Target, a bacterial nucleotidyltransferase substrate-binding protein of the HI0074 family: MLRPVSKFEPMMKIDTTYLERCIAALERAYSLLIKSEVDTIEYDMFRSASIKEFEIILEQAGKLLRKALKPYFHSPKEVDRMVFKNVFRNAVLRDLITDEQCERWLQYRDNRNNTAHDYGVNFANETLVFLPQFIKDSMDLSAVLKNQNDQ

Starting design, a 94-residue minibinder: SLVNLIYDIVEKTLKKLGYSEEQTEEILKRLKKLNLEGIVEFARSKGETDEEIKEALAKGLLREILRAAAEEVIDDEEQITELVKEVAKEILKA

The two are predicted to dock like this:
Amino acid sequence: MLRPVSKFEPMMKIDTTYLERCIAALERAYSLLIKSEVDTIEYDMFRSASIKEFEIILEQAGKLLRKALKPYFHSPKEVDRMVFKNVFRNAVLRDLITDEQCERWLQYRDNRNNTAHDYGVNFANETLVFLPQFIKDSMDLSAVLKNQNDQ
Amino acid sequence: SLVNLIYDIVEKTLKKLGYSEEQTEEILKRLKKLNLEGIVEFARSKGETDEEIKEALAKGLLREILRAAAEEVIDDEEQITELVKEVAKEILKA
């Protein structure tokens, strides 16, 4: 159960600049990928860039969400130790994301964390398919985090 | 819709190449779980026409997506390559 923020624990400003830049880079890379022919250097380049930006954005989402959640906890280090699943579940409790978005974020994490058995080929293919929705979810999260700065 | 055209072509091509009804249904099921509609909508939002999207998918990303869907049903890599190539050919003709 989350506890109220003390008036002596002000919320840190959340800098979404890098996250926004990565989202723009992913959107650009993916737009170029979908125009590209398989078995070309261009396709390989844009595919790799899209996957790289996805991984960076996923890491940034967790990092910035933890930062946004810390003021609601008596011990901010508790949030640092919180597993990804619980970070996003707590974000739902604070109305930062919806239940449906949370479910998708957990699926995005699972795709990134797949074992060597699922290795890069299968992981990469599944990732490329969900990137349109991931871009939308990432933009929504970025906007919500920016809005926290105005609270 | 473009996505329904693609599913129709995949189904017809699998039957033409001699795959069983069960194999065809399973590949289509796996393909339909993928967010092909989301990809088409994304491309439209970038100003691409359905004809441009059709051509680009047939030459690029759709081949990788179809291969992924077929790998769980078809064991022979050469057969998967034949399927992917034939589907792409039929889409470009459509």

The site is mostly helical. The binder's helices 2 to 4 cover target residues such as Tyr30, Ile34, Leu128 and Val129, with charged groups and the target's Ser36 to Val38 loop alongside. All structures and binding effects here are predicted from computer models, not measured. Substitutions are always in the binder, and each mutant is compared with the parent, the best design so far.

## Mutant 1

Leu61, in helix 4, rests against target Leu128. How is Leu61Tyr predicted to change binding?

Result: It sharply erodes predicted binding. Tyrosine still meets Leu128, and binder Asn35 gains a hydrogen bond to the target backbone, but binder Ile65 loses target Val129. The ring probably crowds the interface.

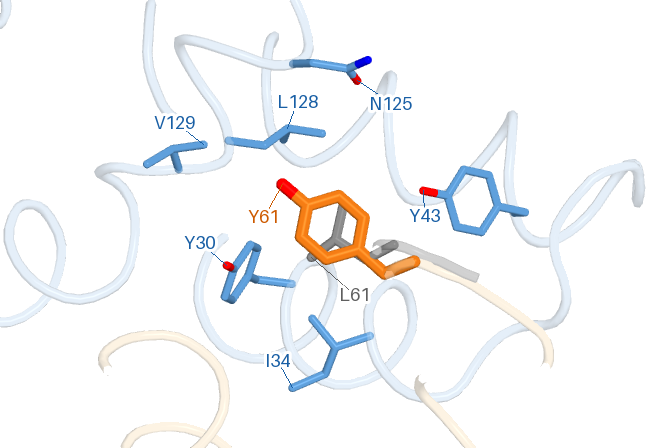
Leu61Tyr near target Leu128 and Val129, with the old side chain gray, the new one orange and target residues blue. In every panel, a dashed line is a polar contact in that particular model; the description keeps to bonds found in a majority of the models.

## Mutant 2

Phe42, in helix 3, nestles among target Glu27, Tyr30, Ser31, Ile34, Pro132 and Ile135. Is Phe42Arg a predicted upgrade?

Result: No, it is a large predicted downgrade, with no reliable placement on the target. This mostly nonpolar patch likely suits a ring better than a charge.

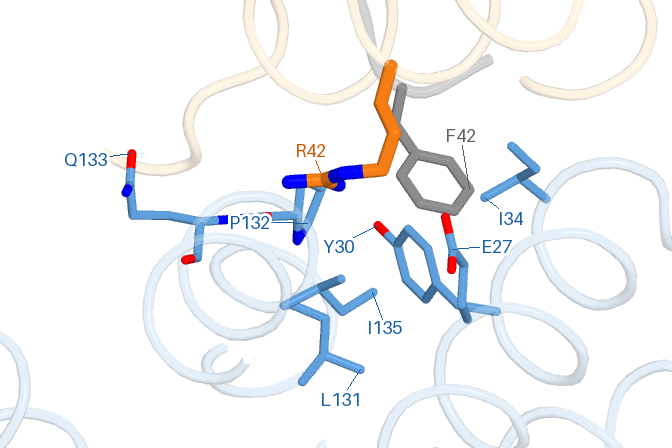
Phe42Arg laid onto the parent's pose, near target Tyr30, Ile34 and Pro132.

## Mutant 3

Glu64, in helix 4, forms a salt bridge with target Arg47, hydrogen-bonds to Tyr43 and touches Asn125. How does Glu64Arg change predicted affinity?

Result: It probably leaves it unchanged. Arginine instead contacts target Val38 and pairs with Asp39, so one salt bridge may replace another.

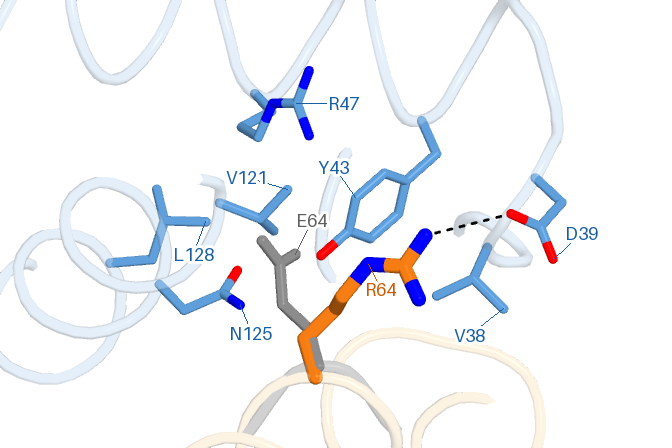
Glu64Arg near target Val38, Asp39, Tyr43 and Arg47.

## Mutant 4

Binder Ile39 contacts target Val129, Ala56 and Gly60 skim the region around target Ser36, and Glu64 pairs with target Arg47. What should Ile39Trp, Ala56Leu, Gly60Asn and Glu64Ile together do to binding?

Result: Predicted binding falls steeply, and the complex is uncertain. Added bulk may keep the surfaces apart, though no single substitution can be blamed.

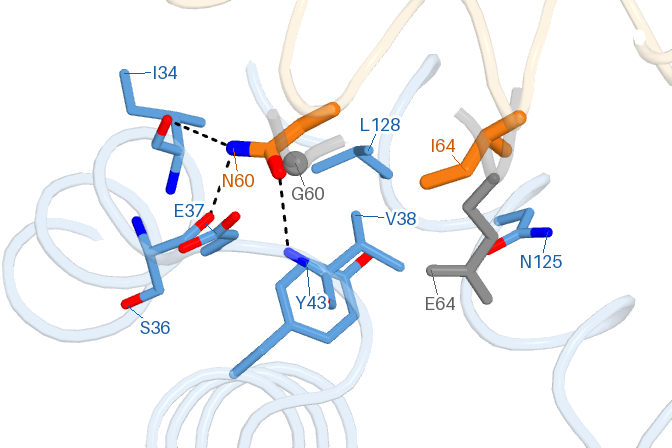
Glu64Ile and Gly60Asn near target Ser36, Val38 and Tyr43.

## Mutant 5

Binder Phe42 covers the patch at target Tyr30, while Lys46, Lys59 and Leu61 meet target Glu27, Glu37 and Leu128, respectively. Is combining Phe42Gln, Lys46Tyr, Lys59Ile and Leu61Trp a predicted upgrade?

Result: No, it is predicted to be far worse, without a dependable binding arrangement. Losing the ring at 42 and adding one at 61 are both plausible causes.

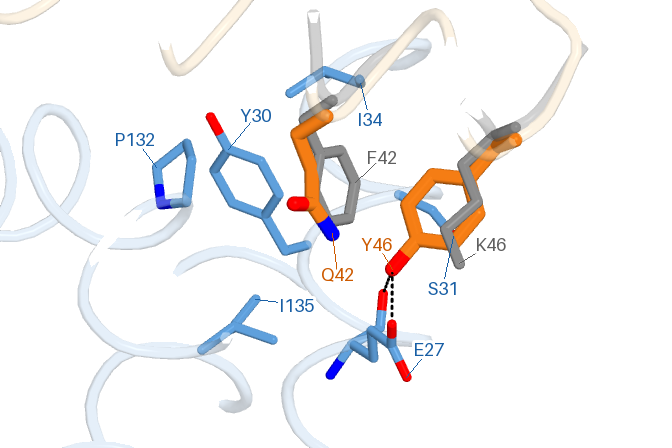
Phe42Gln and Lys46Tyr near target Glu27, Tyr30 and Ile34.

## Mutant 6

Binder Lys46 forms a salt bridge with target Glu27. Asn35 and Glu71 graze target Val129 and Asn122, respectively, and Arg44 has no lasting contact. How do Asn35Gln, Arg44Lys, Lys46Gln and Glu71Lys change predicted affinity?

Result: They probably raise it, and this mutant becomes the parent. Gln46 gives up the salt bridge and leans on target Ser31, while the other three make little or no contact. The contacts neither explain the gain nor single out a substitution.

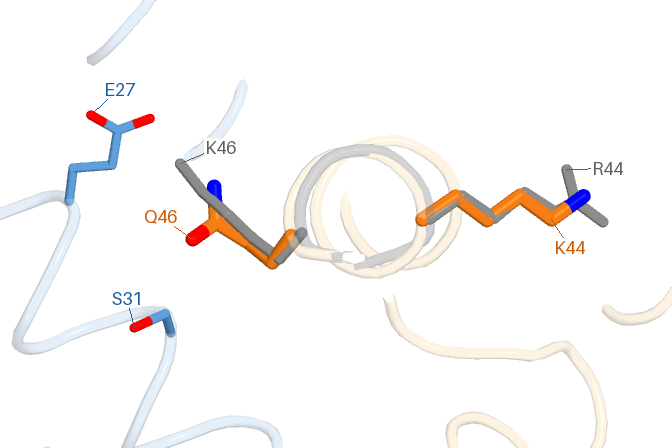
Lys46Gln and Arg44Lys, with target Glu27 and Ser31.

## Mutant 7

Lys71, in helix 4, lightly brushes target Val121 and Asn122. What is the expected effect of Lys71Ile on binding?

Result: It erodes predicted binding. Isoleucine only grazes Asn122, and binder Arg63 loses target Val38. This peripheral position may prefer lysine's charge or its greater tendency to form a helix.

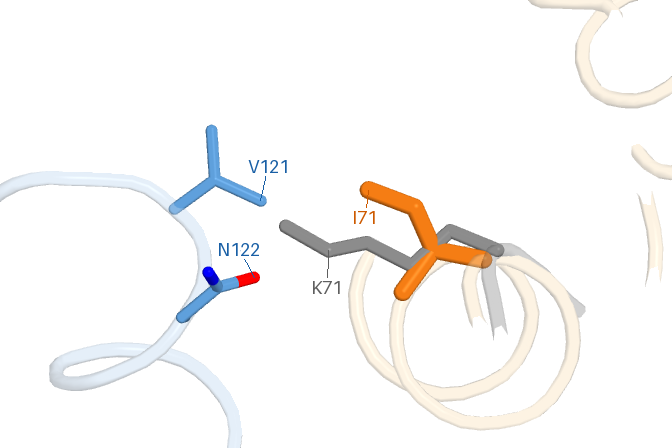
Lys71Ile near target Val121 and Asn122.

## Mutant 8

Binder Glu64 bonds to target Tyr43 and Arg47, Ile65 and Ala68 touch target Val129 and Asn125, respectively, and Glu22 lacks a stable contact. Do Glu22Ser, Glu64Leu, Ile65Leu and Ala68Gly make a predicted upgrade?

Result: No, they make a predicted downgrade. Both leucines reach the target, but the salt bridge disappears and Gly68 loses Asn125. Glycine may also loosen helix 4, although the effects cannot be separated.

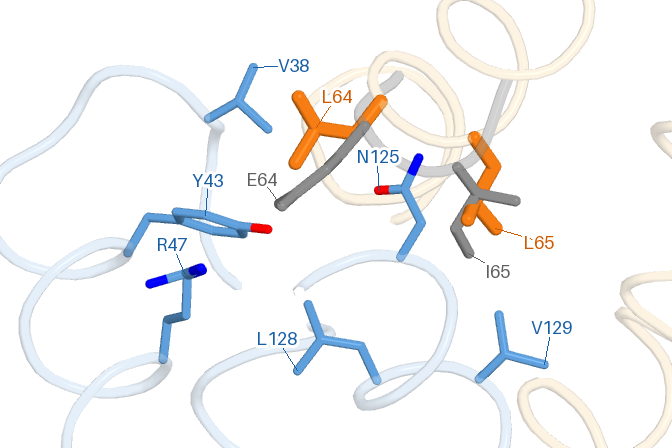
Glu64Leu and Ile65Leu near target Tyr43, Asn125 and Val129.

## Mutant 9

Gly60, in helix 4, lies just within reach of target Ser36, Glu37, Val38 and Tyr43. How does Gly60Thr change predicted affinity?

Result: It probably lowers it greatly. Threonine contacts target Ile34, Val38 and Tyr43 and hydrogen-bonds to the Ser36 backbone, while binder Glu48 loses target Lys35. Despite the new contacts, the gap may be too tight for a branched side chain.

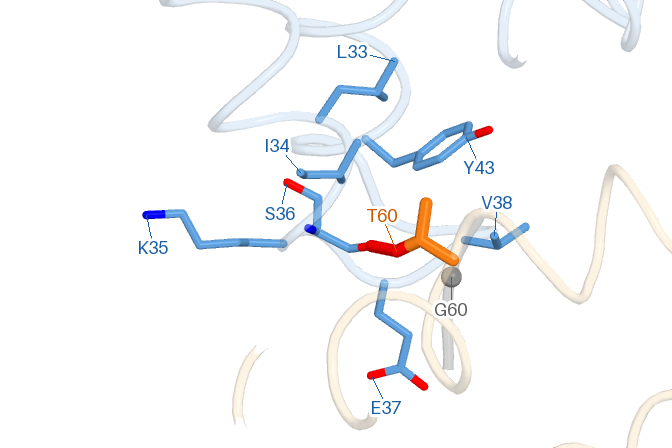
Gly60Thr near target Ile34, Ser36, Val38 and Tyr43.

## Mutant 10

Binder Ala43 skims target Ile34, Gly60 faces the target loop, Glu64 pairs with target Arg47, and Glu72 has no regular partner. What should Ala43Asp, Gly60Thr, Glu64Gln and Glu72Met do to binding?

Result: They severely erode predicted binding, leaving the binder's position unclear. Gly60Thr could account for this, given its effect alone.

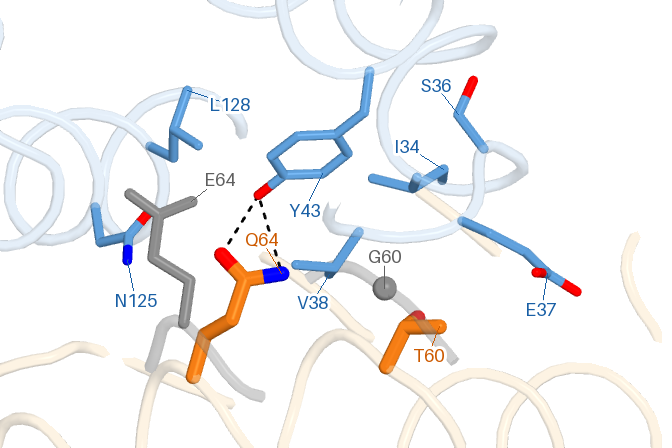
Glu64Gln and Gly60Thr near target Val38, Tyr43 and Asn125.

## Mutant 11

Ile65, in helix 4, sits against target Val129. Is Ile65Val a predicted upgrade?

Result: No, the prediction is a sideways move, so Ile65 stays. Valine keeps the contact, suggesting that isoleucine's extra carbon adds little.

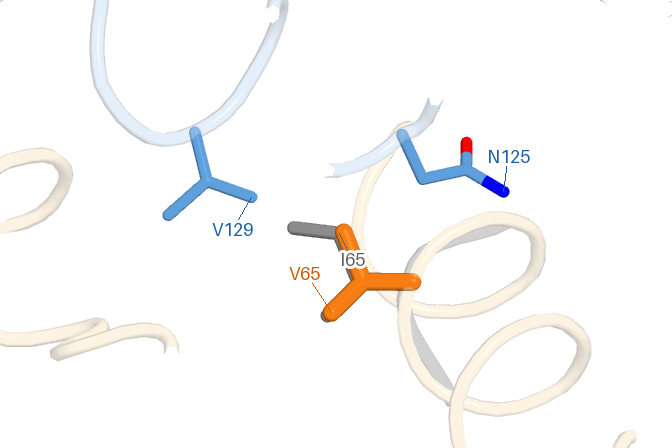
Ile65Val near target Asn125 and Val129.

## Mutant 12

Ala69, in helix 4, makes no consistent contact with the target. How does Ala69Lys change predicted affinity?

Result: It probably raises it, and this mutant becomes the parent. Lysine forms a salt bridge with target Glu126, and binder Leu36 gains target Val129, although binder Glu72 now lies near the like-charged Glu126. The gain could reflect subtly better packing rather than the charge pair itself.

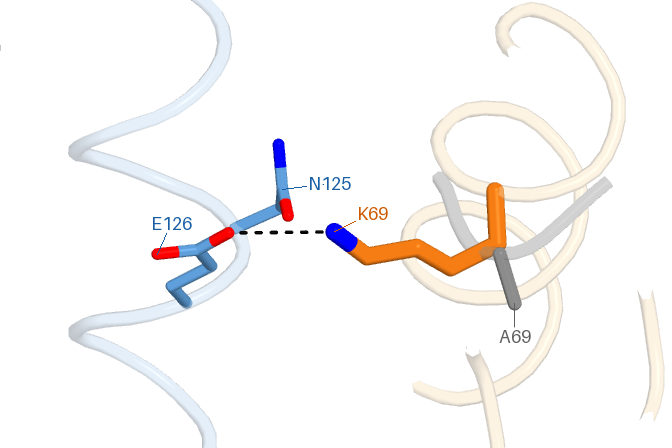
Ala69Lys near target Asn125 and Glu126.

## Mutant 13

Glu48, in a binder loop, lies against target Lys35. How is Glu48Gln expected to change binding?

Result: It leaves predicted binding as is, and Glu48 stays. The similarly sized glutamine keeps the contact, so the charge seems dispensable.

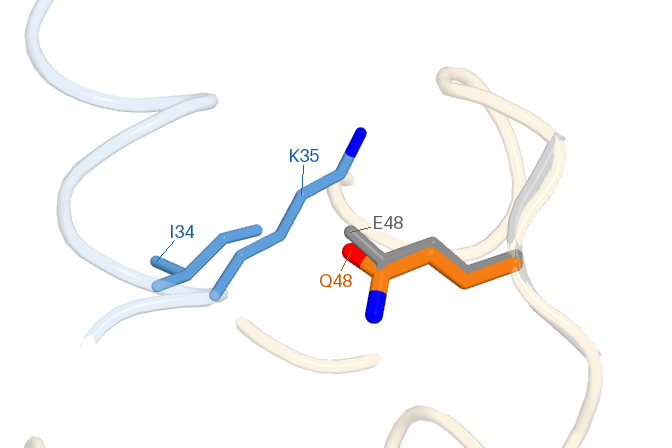
Glu48Gln near target Ile34 and Lys35.

## Mutant 14

Leu36, in helix 3, contacts target Val129. Is Leu36Met a predicted upgrade?

Result: No, it is predicted to be about equal, and Leu36 stays. Methionine touches Val129 only faintly, so a snug fit here appears optional.

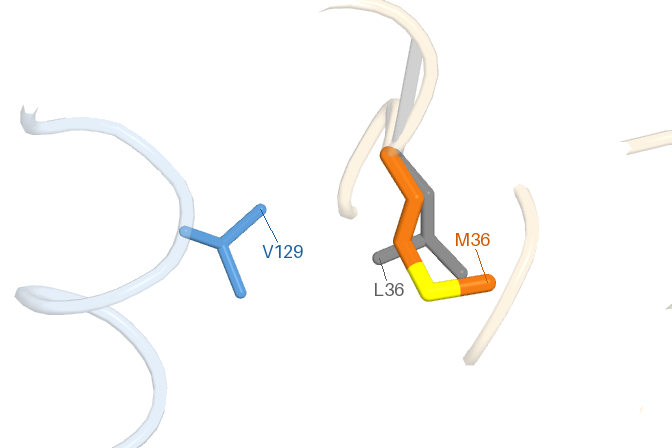
Leu36Met beside target Val129.

## Mutant 15

Binder Glu41 and Ala43 graze target Lys136 and Ile34, respectively. Leu61 meets target Leu128, and Glu64 bonds to target Tyr43 and Arg47. How do Glu41Asp, Ala43Gly, Leu61Ala and Glu64Ala change predicted affinity?

Result: They probably lower it substantially. Ala61 loses Leu128, and Ala64 keeps only a backbone hydrogen bond with target Asn125. Shrinking these side chains together likely leaves the interface underfilled.

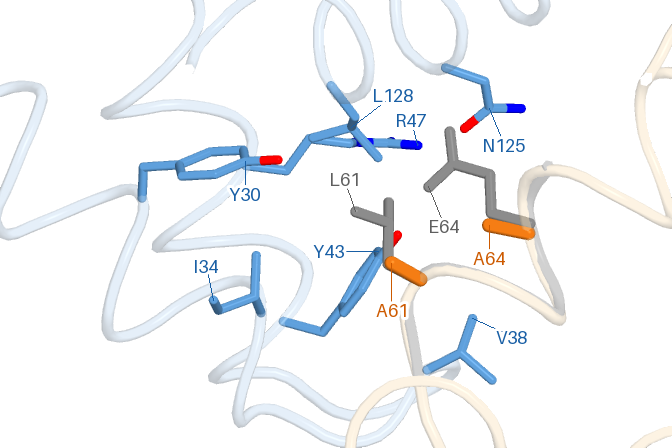
Glu64Ala and Leu61Ala near target Tyr43, Arg47 and Leu128.

## Mutant 16

Binder Lys69 forms a salt bridge with target Glu126. What should Lys69Val do to binding?

Result: Predicted binding holds about level, and Lys69 stays. Valine makes no persistent contact, but binder Glu72 also ceases to sit near Glu126. Lost attraction and relieved repulsion may cancel, or the bridge may contribute little.

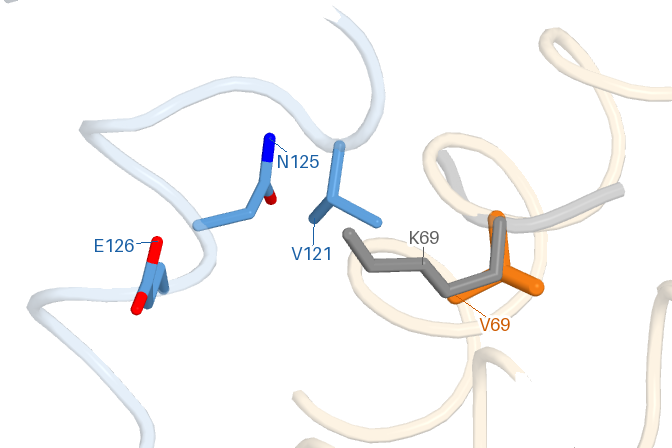
Lys69Val near target Val121, Asn125 and Glu126.

## Mutant 17

Binder Leu61 still rests on target Leu128. Is Leu61Phe a predicted upgrade?

Result: No, it is a large predicted downgrade. The ring reaches Leu128, but binder Leu34 loses target Glu126 and binder Lys59 loses its packing against target Glu37. Since tyrosine fares similarly, ring size or shape is a likelier problem than the hydroxyl.

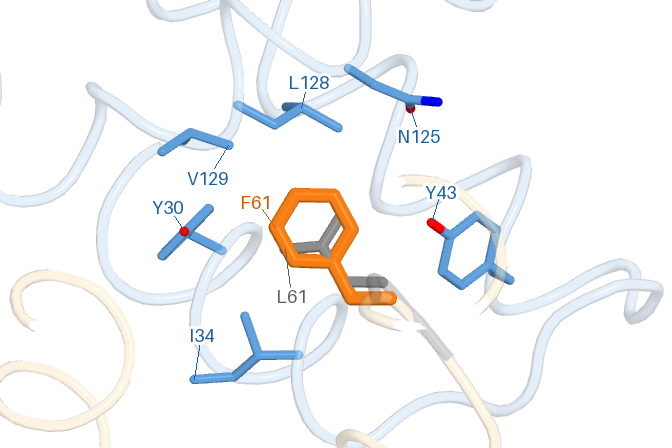
Leu61Phe near target Tyr30, Tyr43 and Leu128.

## Mutant 18

Binder Ile39, Phe42 and Glu64 meet target Val129, Tyr30 and Arg47, respectively, and Lys59 shares a backbone hydrogen bond with target Val38. How do Ile39Trp, Phe42Ile, Lys59His and Glu64Asp change predicted affinity?

Result: They probably lower it sharply, and no trustworthy complex emerges. As with the other replacements of Phe42, the missing ring is a suspect, but it is not isolated here.

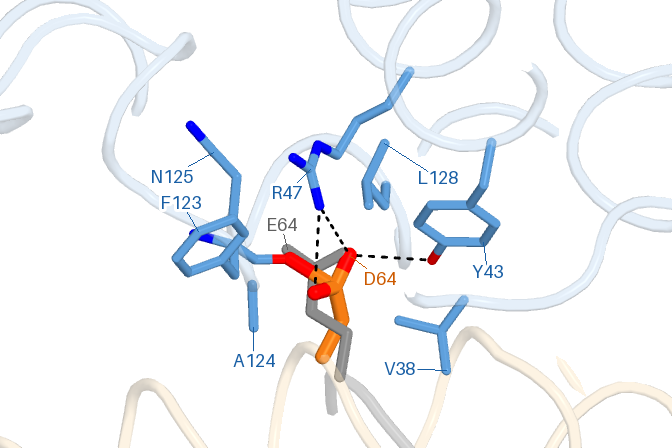
Glu64Asp near target Tyr43, Arg47 and Asn125.

## The final design

The best design overall is mutant 12: SLVNLIYDIVEKTLKKLGYSEEQTEEILKRLKKLQLEGIVEFAKSQGETDEEIKEALAKGLLREILRAKAKEVIDDEEQITELVKEVAKEILKA

It carries Asn35Gln, Arg44Lys, Lys46Gln, Ala69Lys and Glu71Lys. Its interface is modelled with confidence, and its predicted binding is far better than the starting design's.

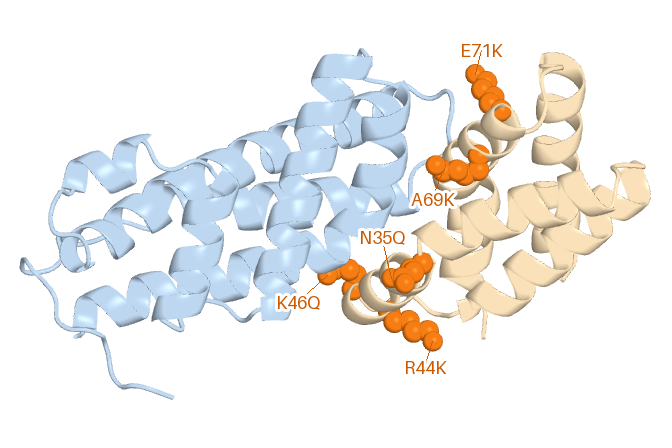
The whole final complex, with the target pale blue, the binder pale orange and side chains that differ from the start as orange spheres.

## What this target wants

The predictions favor keeping the binder's central residues: phenylalanine at 42 against target Tyr30, Ile34 and Pro132, leucine at 61 against target Leu128, and glycine at 60 beside the target loop. Aliphatic side chains at binder positions 34, 36, 39 and 65 surround target Val129, with methionine tolerated at 36 and valine at 65.

Polar positions allow more choice. Binder position 64 accepts glutamate or arginine, each finding an oppositely charged partner, and 48 accepts glutamate or glutamine. Lysine beats alanine at 69, though valine does about as well as lysine, and lysine beats isoleucine at 71.

The predictions disfavor arginine at 42, aromatic rings at 61 and threonine at 60. Extra contacts do not ensure better predicted binding, especially where the fit already appears tight.